# Antibody substitutions against a carrier domain-containing protein

The target was a carrier domain-containing protein: MDARFTELLTPFLKFLGEQEITPDTSLRELGLDSMQAIELLFAIEDAFGVTLPDDDMNDDTFATAGSLWTVVRAALDARYAADEAQVTAA

The starting antibody Fv, numbered sequentially along each chain, was: VH: QVQLVQSGAEVKKPGASVKVSCKASGYTFTVHAIHWVRQAPGQGLEWMGRILPNDGYTKYAPRLQDRVTMTRDTSTSTVYMELSSLRSEDTAVYYCARNGGTKPGLDYWGQGTTVTVSS VL: DVVMTQSPLSLPVTLGQPASISCKSSQSLLVFNGRNRLNWFQQRPGQSPRRLIYEATNRASGVPDRFSGSGSGTDFTLKISRVEAEDVGVYYCMQIAQYPYTFGQGTRLEIK

All structures and binding outcomes here were predicted from modeled interfaces, and none was measured.

## Step 1: VH N54F

VH N54F, in CDR-H2, came out ahead in the prediction and became the running best. The asparagine side chain had hydrogen-bonded to target R4 and the backbone of target A47. Phenylalanine gave up those bonds, kept the backbone hydrogen bond and packing with R4, and added packing against target F48 and L76.

Covering these nonpolar residues probably outweighed the losses, which included hydrogen bonds from VH Y57 to target D83 and VH N99 to target D46, and contact between VL F32 and target F42.

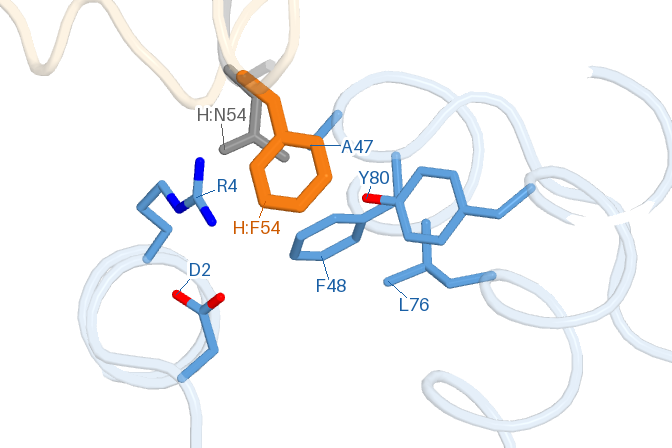
VH N54F, with the old side chain in gray, the new one in orange, and target residues including R4, F48 and L76 in blue. These views use one predicted model apiece and draw its polar contacts as dashes; a bond that most other predictions lack is treated as absent in the text.

## Step 2: VH Y57D

VH Y57D, also in CDR-H2, ranked far worse than the running best and was dropped. Tyrosine had rested against target R79, but the variant could not be placed reliably. Although aspartate can pair with arginine, it offers little packing surface, and nearby target D83 may have repelled it.

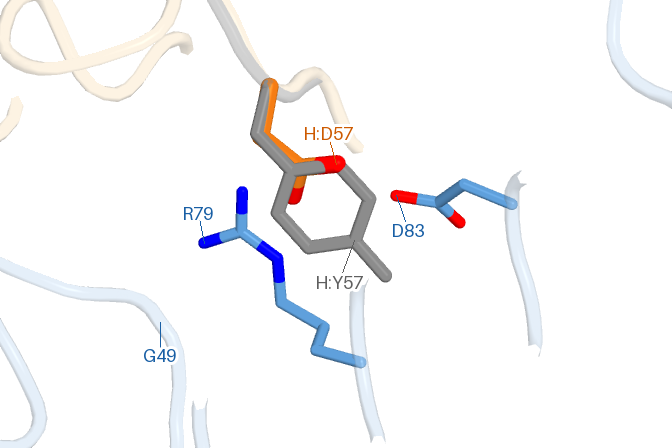
VH Y57D laid onto the earlier pose, beside target G49, R79 and D83.

## Step 3: VH Y57E

Computed binding also fell sharply with VH Y57E, so tyrosine stayed. Again, no dependable pose emerged. Glutamate reaches farther than aspartate, but a longer acid was apparently no substitute for a ring lying against target R79.

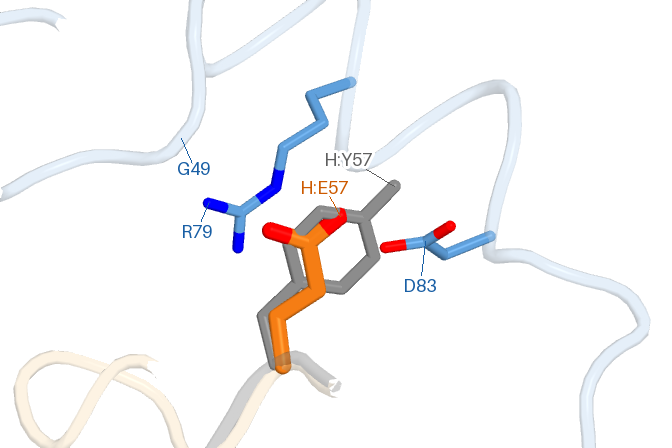
VH Y57E overlaid on the earlier pose, near target G49, R79 and D83.

## Step 4: VL N33F

The calculation favored VL N33F, in CDR-L1, and it joined the running best. Both side chains packed against target I38. Isoleucine offers no side-chain hydrogen bonds to an amide, so a broad nonpolar ring was plausibly the better partner.

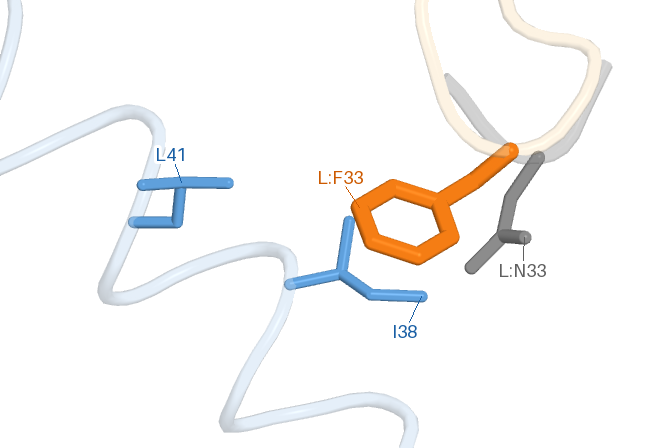
VL N33F beside target I38 and L41.

## Step 5: VH D55N/VL F33H

VH D55N/VL F33H was predicted to weaken binding greatly, and neither substitution was kept. VH D55, in CDR-H2, had formed a salt bridge with target R79 and a hydrogen bond with target Y80, while VL F33 had covered target I38. The pair removed a charge and made a ring more polar. With no reliable pose and two changes at once, this step could not separate their effects.

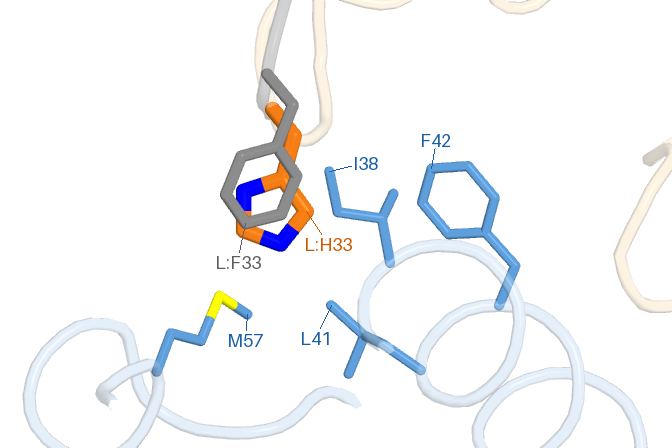
VL F33H laid onto the earlier pose, with target I38, L41, F42 and M57.

## Step 6: VH D55L

VH D55L came out far behind and was set aside. Leucine branches like aspartate but can form neither the salt bridge to target R79 nor the hydrogen bond to target Y80. The pose was uncertain, but the outcome suggested that the nonpolar chemistry suited to VH position 54 did not suit its neighbor.

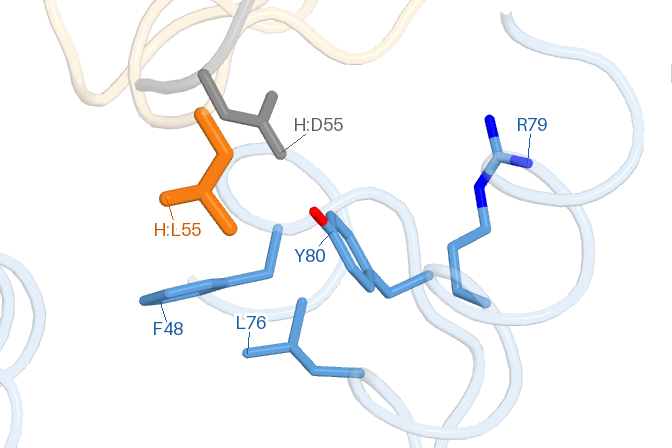
VH D55L among target F48, L76, R79 and Y80.

## Step 7: VH D55N

On its own, VH D55N still ranked far worse and was rejected. Asparagine preserves aspartate's size and can hydrogen-bond, so the missing charge opposite target R79 was the likely cause, though no trustworthy pose confirmed it. This substitution was enough to account for a large drop in step 5, leaving the effect of VL F33H unknown.

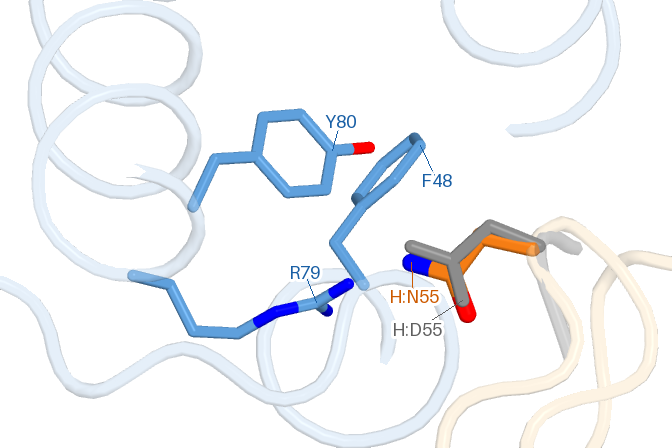
VH D55N overlaid on the earlier pose, near target F48, R79 and Y80.

## Step 8: VH D55K/Y57I

The calculation strongly disfavored VH D55K/Y57I, and the running best stood. Both original residues had engaged target R79, one by charge and one by packing. The variant reversed that charge and exchanged the ring for a smaller, branched side chain. It had no reliable pose, and isoleucine's share of the loss was unclear.

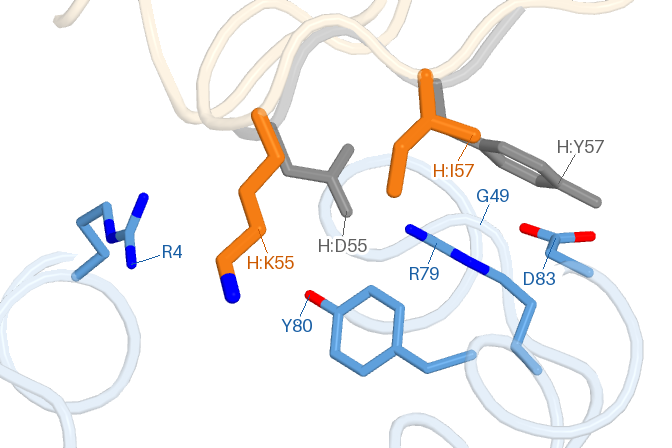
VH D55K/Y57I laid onto the earlier pose, with target R4, G49, R79, Y80 and D83.

## Step 9: VH D55K

VH D55K alone sent computed binding steeply down and was discarded. Its placement was uncertain, but lysine would put a positive charge where aspartate had paired with target R79. Nonpolar, neutral polar and positive replacements had now all ranked far worse, consistent with a need for that salt bridge.

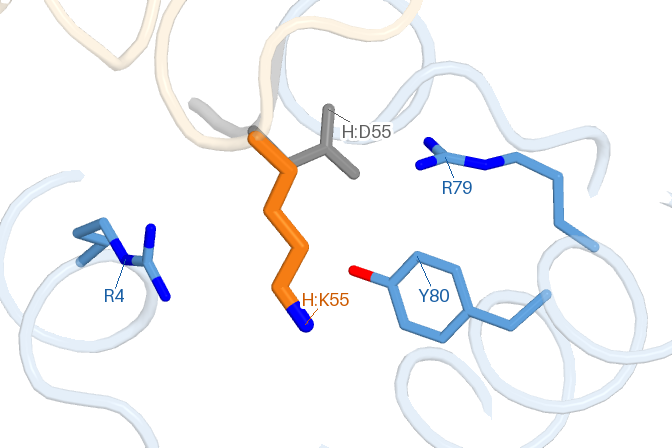
VH D55K overlaid on the earlier pose, beside target R4, R79 and Y80.

## Step 10: VH V31Y/T102Y

VH V31Y/T102Y ranked worse and was not carried forward. In CDR-H1, valine had touched target L8, whereas tyrosine packed against target E7 and L8 and hydrogen-bonded to their backbones. In CDR-H3, the other tyrosine kept threonine's contact with target E39 but lost target F12. VH N99 regained its hydrogen bond to target D46.

Losing the F12 contact may have outweighed the new bonds, although neither substitution was tested alone.

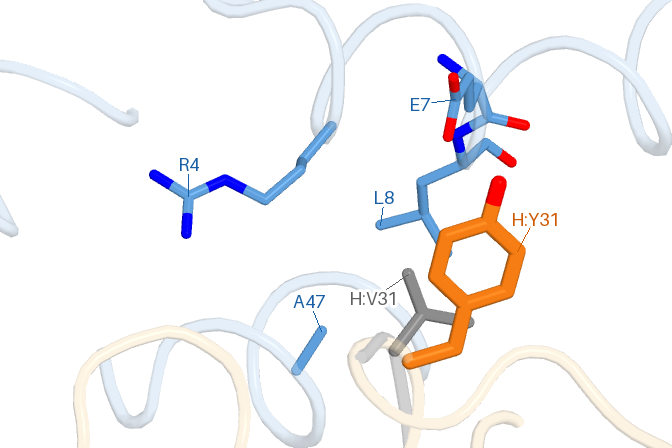
VH V31Y with target R4, E7, L8 and A47.

## Step 11: VH G100N

VH G100N, in CDR-H3, was predicted to weaken binding, so glycine remained. It had only grazed target D46, and asparagine found no stable partner. VH N99 traded packing for a hydrogen bond with D46, VH G101 lost its backbone bond to D46, and VH P104 lost contact with target F42. These scattered changes suggested that the loop's shape relied on glycine's small size or flexibility.

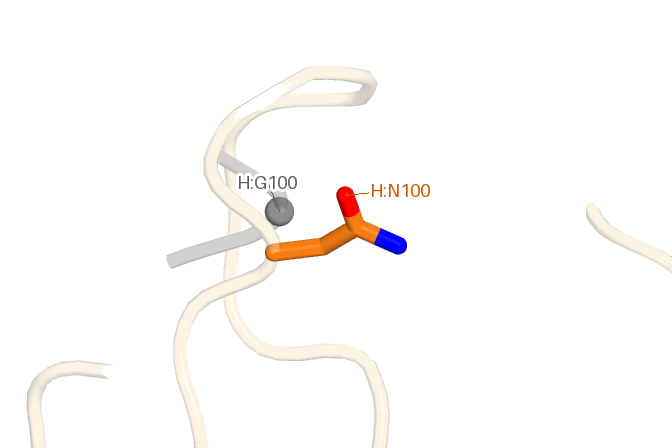
VH G100N, with no target residue close enough to be drawn.

## Step 12: VL R37F

VL R37F, in CDR-L1, came out behind in the prediction and was dropped. Arginine and phenylalanine both lay against target F42, so the contacts did not explain the result. A positive charge may have been useful near acidic target E45.

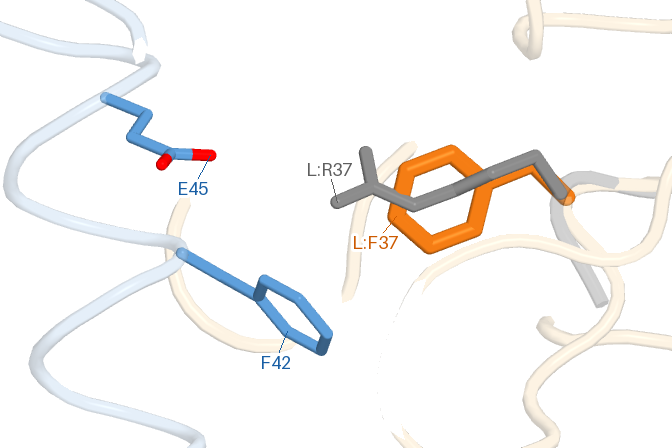
VL R37F beside target F42 and E45.

## Step 13: VH G101I

VH G101I left computed binding about the same and was not adopted. This CDR-H3 position exchanged a backbone hydrogen bond to target D46 for packing against target L8 and F12. VH T30 and V31 gained contact with target R4, and VH L52 with target A47. Meanwhile VH V31, N99 and T102 lost packing against target L8, D46 and E39, respectively. Gains and losses apparently canceled.

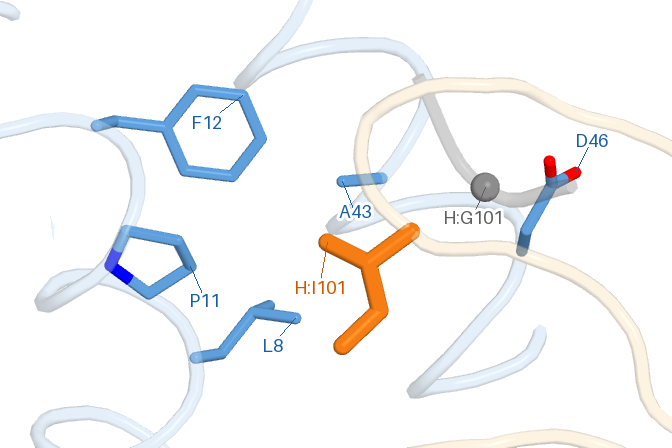
VH G101I among target L8, P11, F12, A43 and D46.

## Step 14: VH P104S

VH P104S, in CDR-H3, was heavily disfavored by the calculation, and proline stayed. Its ring had leaned on target F42. Serine instead hydrogen-bonded to target D46, while VH G101 lost its own bond to that residue. The new bond probably could not compensate for proline's nonpolar surface and its restraint on the backbone.

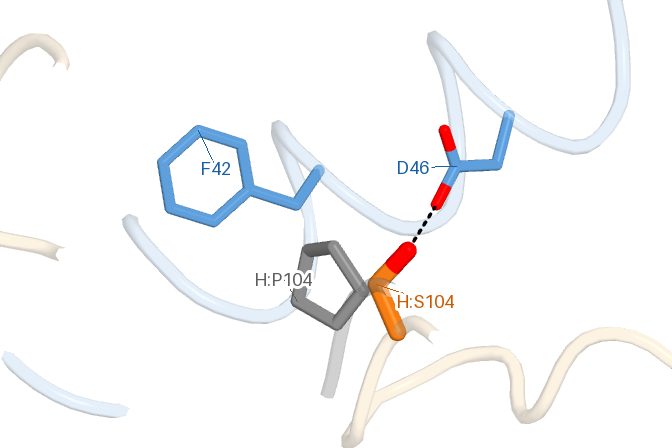
VH P104S near target F42 and D46.

## Step 15: VH Y57D

Tried again, now with VL F33 present, VH Y57D once more ranked far worse and was rejected. This time the model showed aspartate touching target R79, as tyrosine had, but with its negative charge close to target D83. That supported repulsion as an explanation for both acidic replacements at this position.

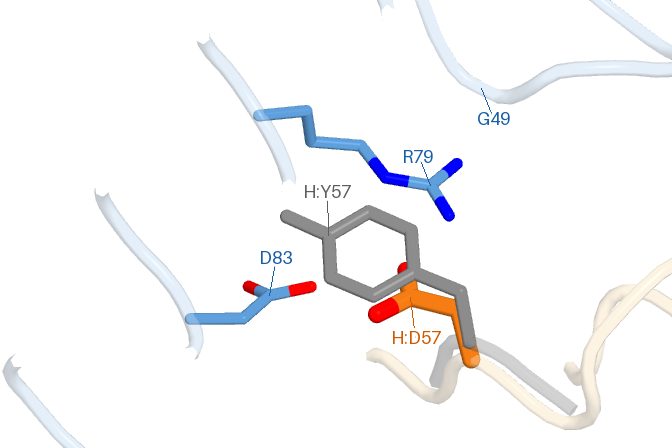
VH Y57D with target G49, R79 and D83.

## Step 16: VH T30G/G101V

Computed binding went up with VH T30G/G101V, and both substitutions entered the running best. In CDR-H1, threonine had brushed target R4 and E7, and glycine brushed only R4. At VH position 101, valine replaced the backbone bond to target D46 with packing against target L8 and F12.

VH T28 gained a hydrogen bond to target E7, and VH V31 and L52 gained contact with target R4 and A47, respectively. VH N99, T102 and P104 lost their respective packing against target D46, E39 and F42. Valine may have fitted better than the larger isoleucine, or glycine may have let CDR-H1 settle differently, but neither substitution could be credited alone.

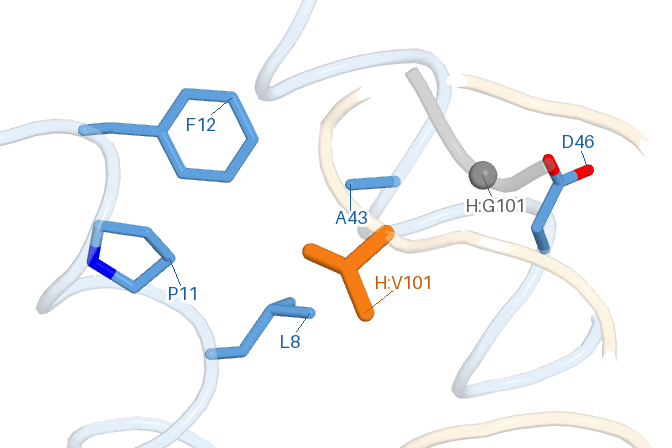
VH G101V among target L8, P11, F12, A43 and D46.

## Step 17: VL F32R

VL F32R, in CDR-L1, was predicted to strengthen binding and was carried forward. Phenylalanine had packed against target I38 and F42. Arginine instead formed salt bridges with target E45 and D54 and a hydrogen bond to the backbone of target L52, while VL F33 gained contact with target L41.

Reaching this acidic patch seemed to outweigh the loss of the ring, the VH T28 bond to target E7, and VL R35's packing and salt bridge with target E39.

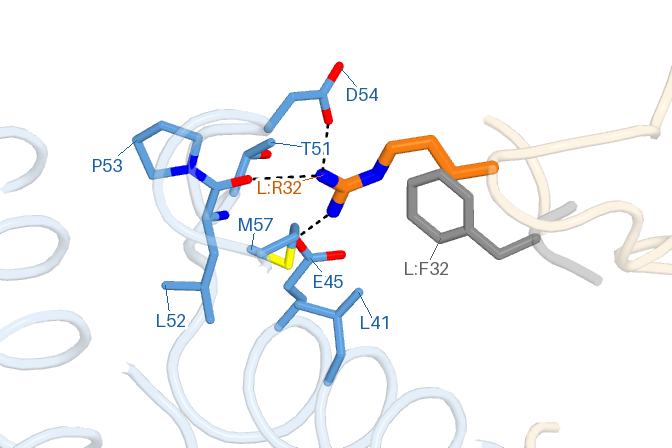
VL F32R with target residues including L41, E45, L52 and D54.

## Step 18: VH D55E/VL R32L

VH D55E/VL R32L fell far behind in the prediction, leaving the running best unchanged. No convincing pose was obtained. Leucine could not reproduce arginine's salt bridges to target E45 and D54, and glutamate, though still negative, may have been too long to fit target R79 and Y80. Either or both could have caused the drop.

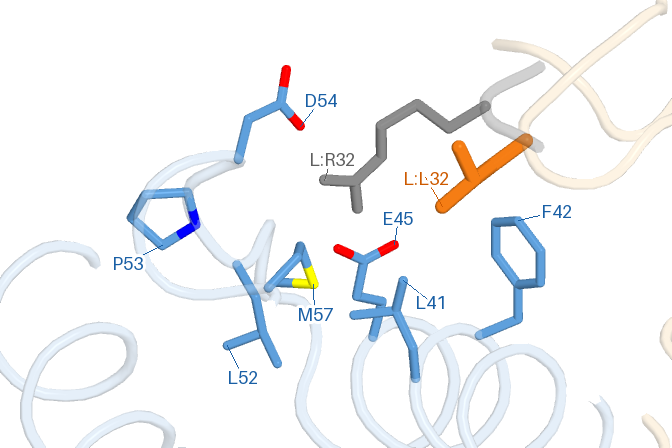
VL R32L laid onto the earlier pose, near target residues including F42, E45, L52 and D54.

## The design with VH T30G/N54F/G101V and VL F32R/N33F

The overall best design ranked far better than the start, and its interface was predicted with confidence.

Its sequence was: VH: QVQLVQSGAEVKKPGASVKVSCKASGYTFGVHAIHWVRQAPGQGLEWMGRILPFDGYTKYAPRLQDRVTMTRDTSTSTVYMELSSLRSEDTAVYYCARNGVTKPGLDYWGQGTTVTVSS VL: DVVMTQSPLSLPVTLGQPASISCKSSQSLLVRFGRNRLNWFQQRPGQSPRRLIYEATNRASGVPDRFSGSGSGTDFTLKISRVEAEDVGVYYCMQIAQYPYTFGQGTRLEIK

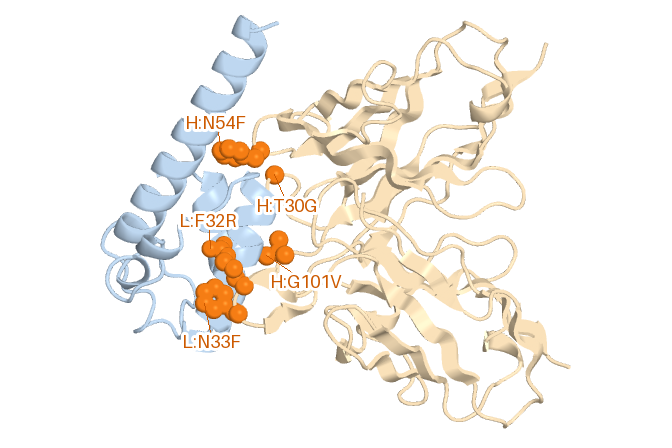
The whole final complex, with the target in pale blue, the binder in pale orange, and side chains that differ from the start as orange spheres.

## What the predictions favored against this target

In CDR-H2, the predictions favored an aromatic ring at VH 54 against target F48 and L76, aspartate at VH 55 facing target R79 and Y80, and tyrosine at VH 57 against R79. In CDR-H3, they favored keeping VH G100 and P104, and valine at VH 101 against target L8 and F12 when accompanied by VH G30. In CDR-L1, they favored arginine at VL 32 for target E45 and D54, a nonpolar ring at VL 33 for target I38 and L41, and arginine at VL 37, which paired with target D46 in the final model.

The clearest changes to avoid were removing or reversing the charge at VH 55, placing an acid at VH 57, and replacing VH P104 with serine. Aromatic rings were disfavored at VL 37 and, as a pair, at VH 31 and 102. Overall, the predictions favored nonpolar side chains sized to the target's hydrophobic patches, with complementary charges alongside them.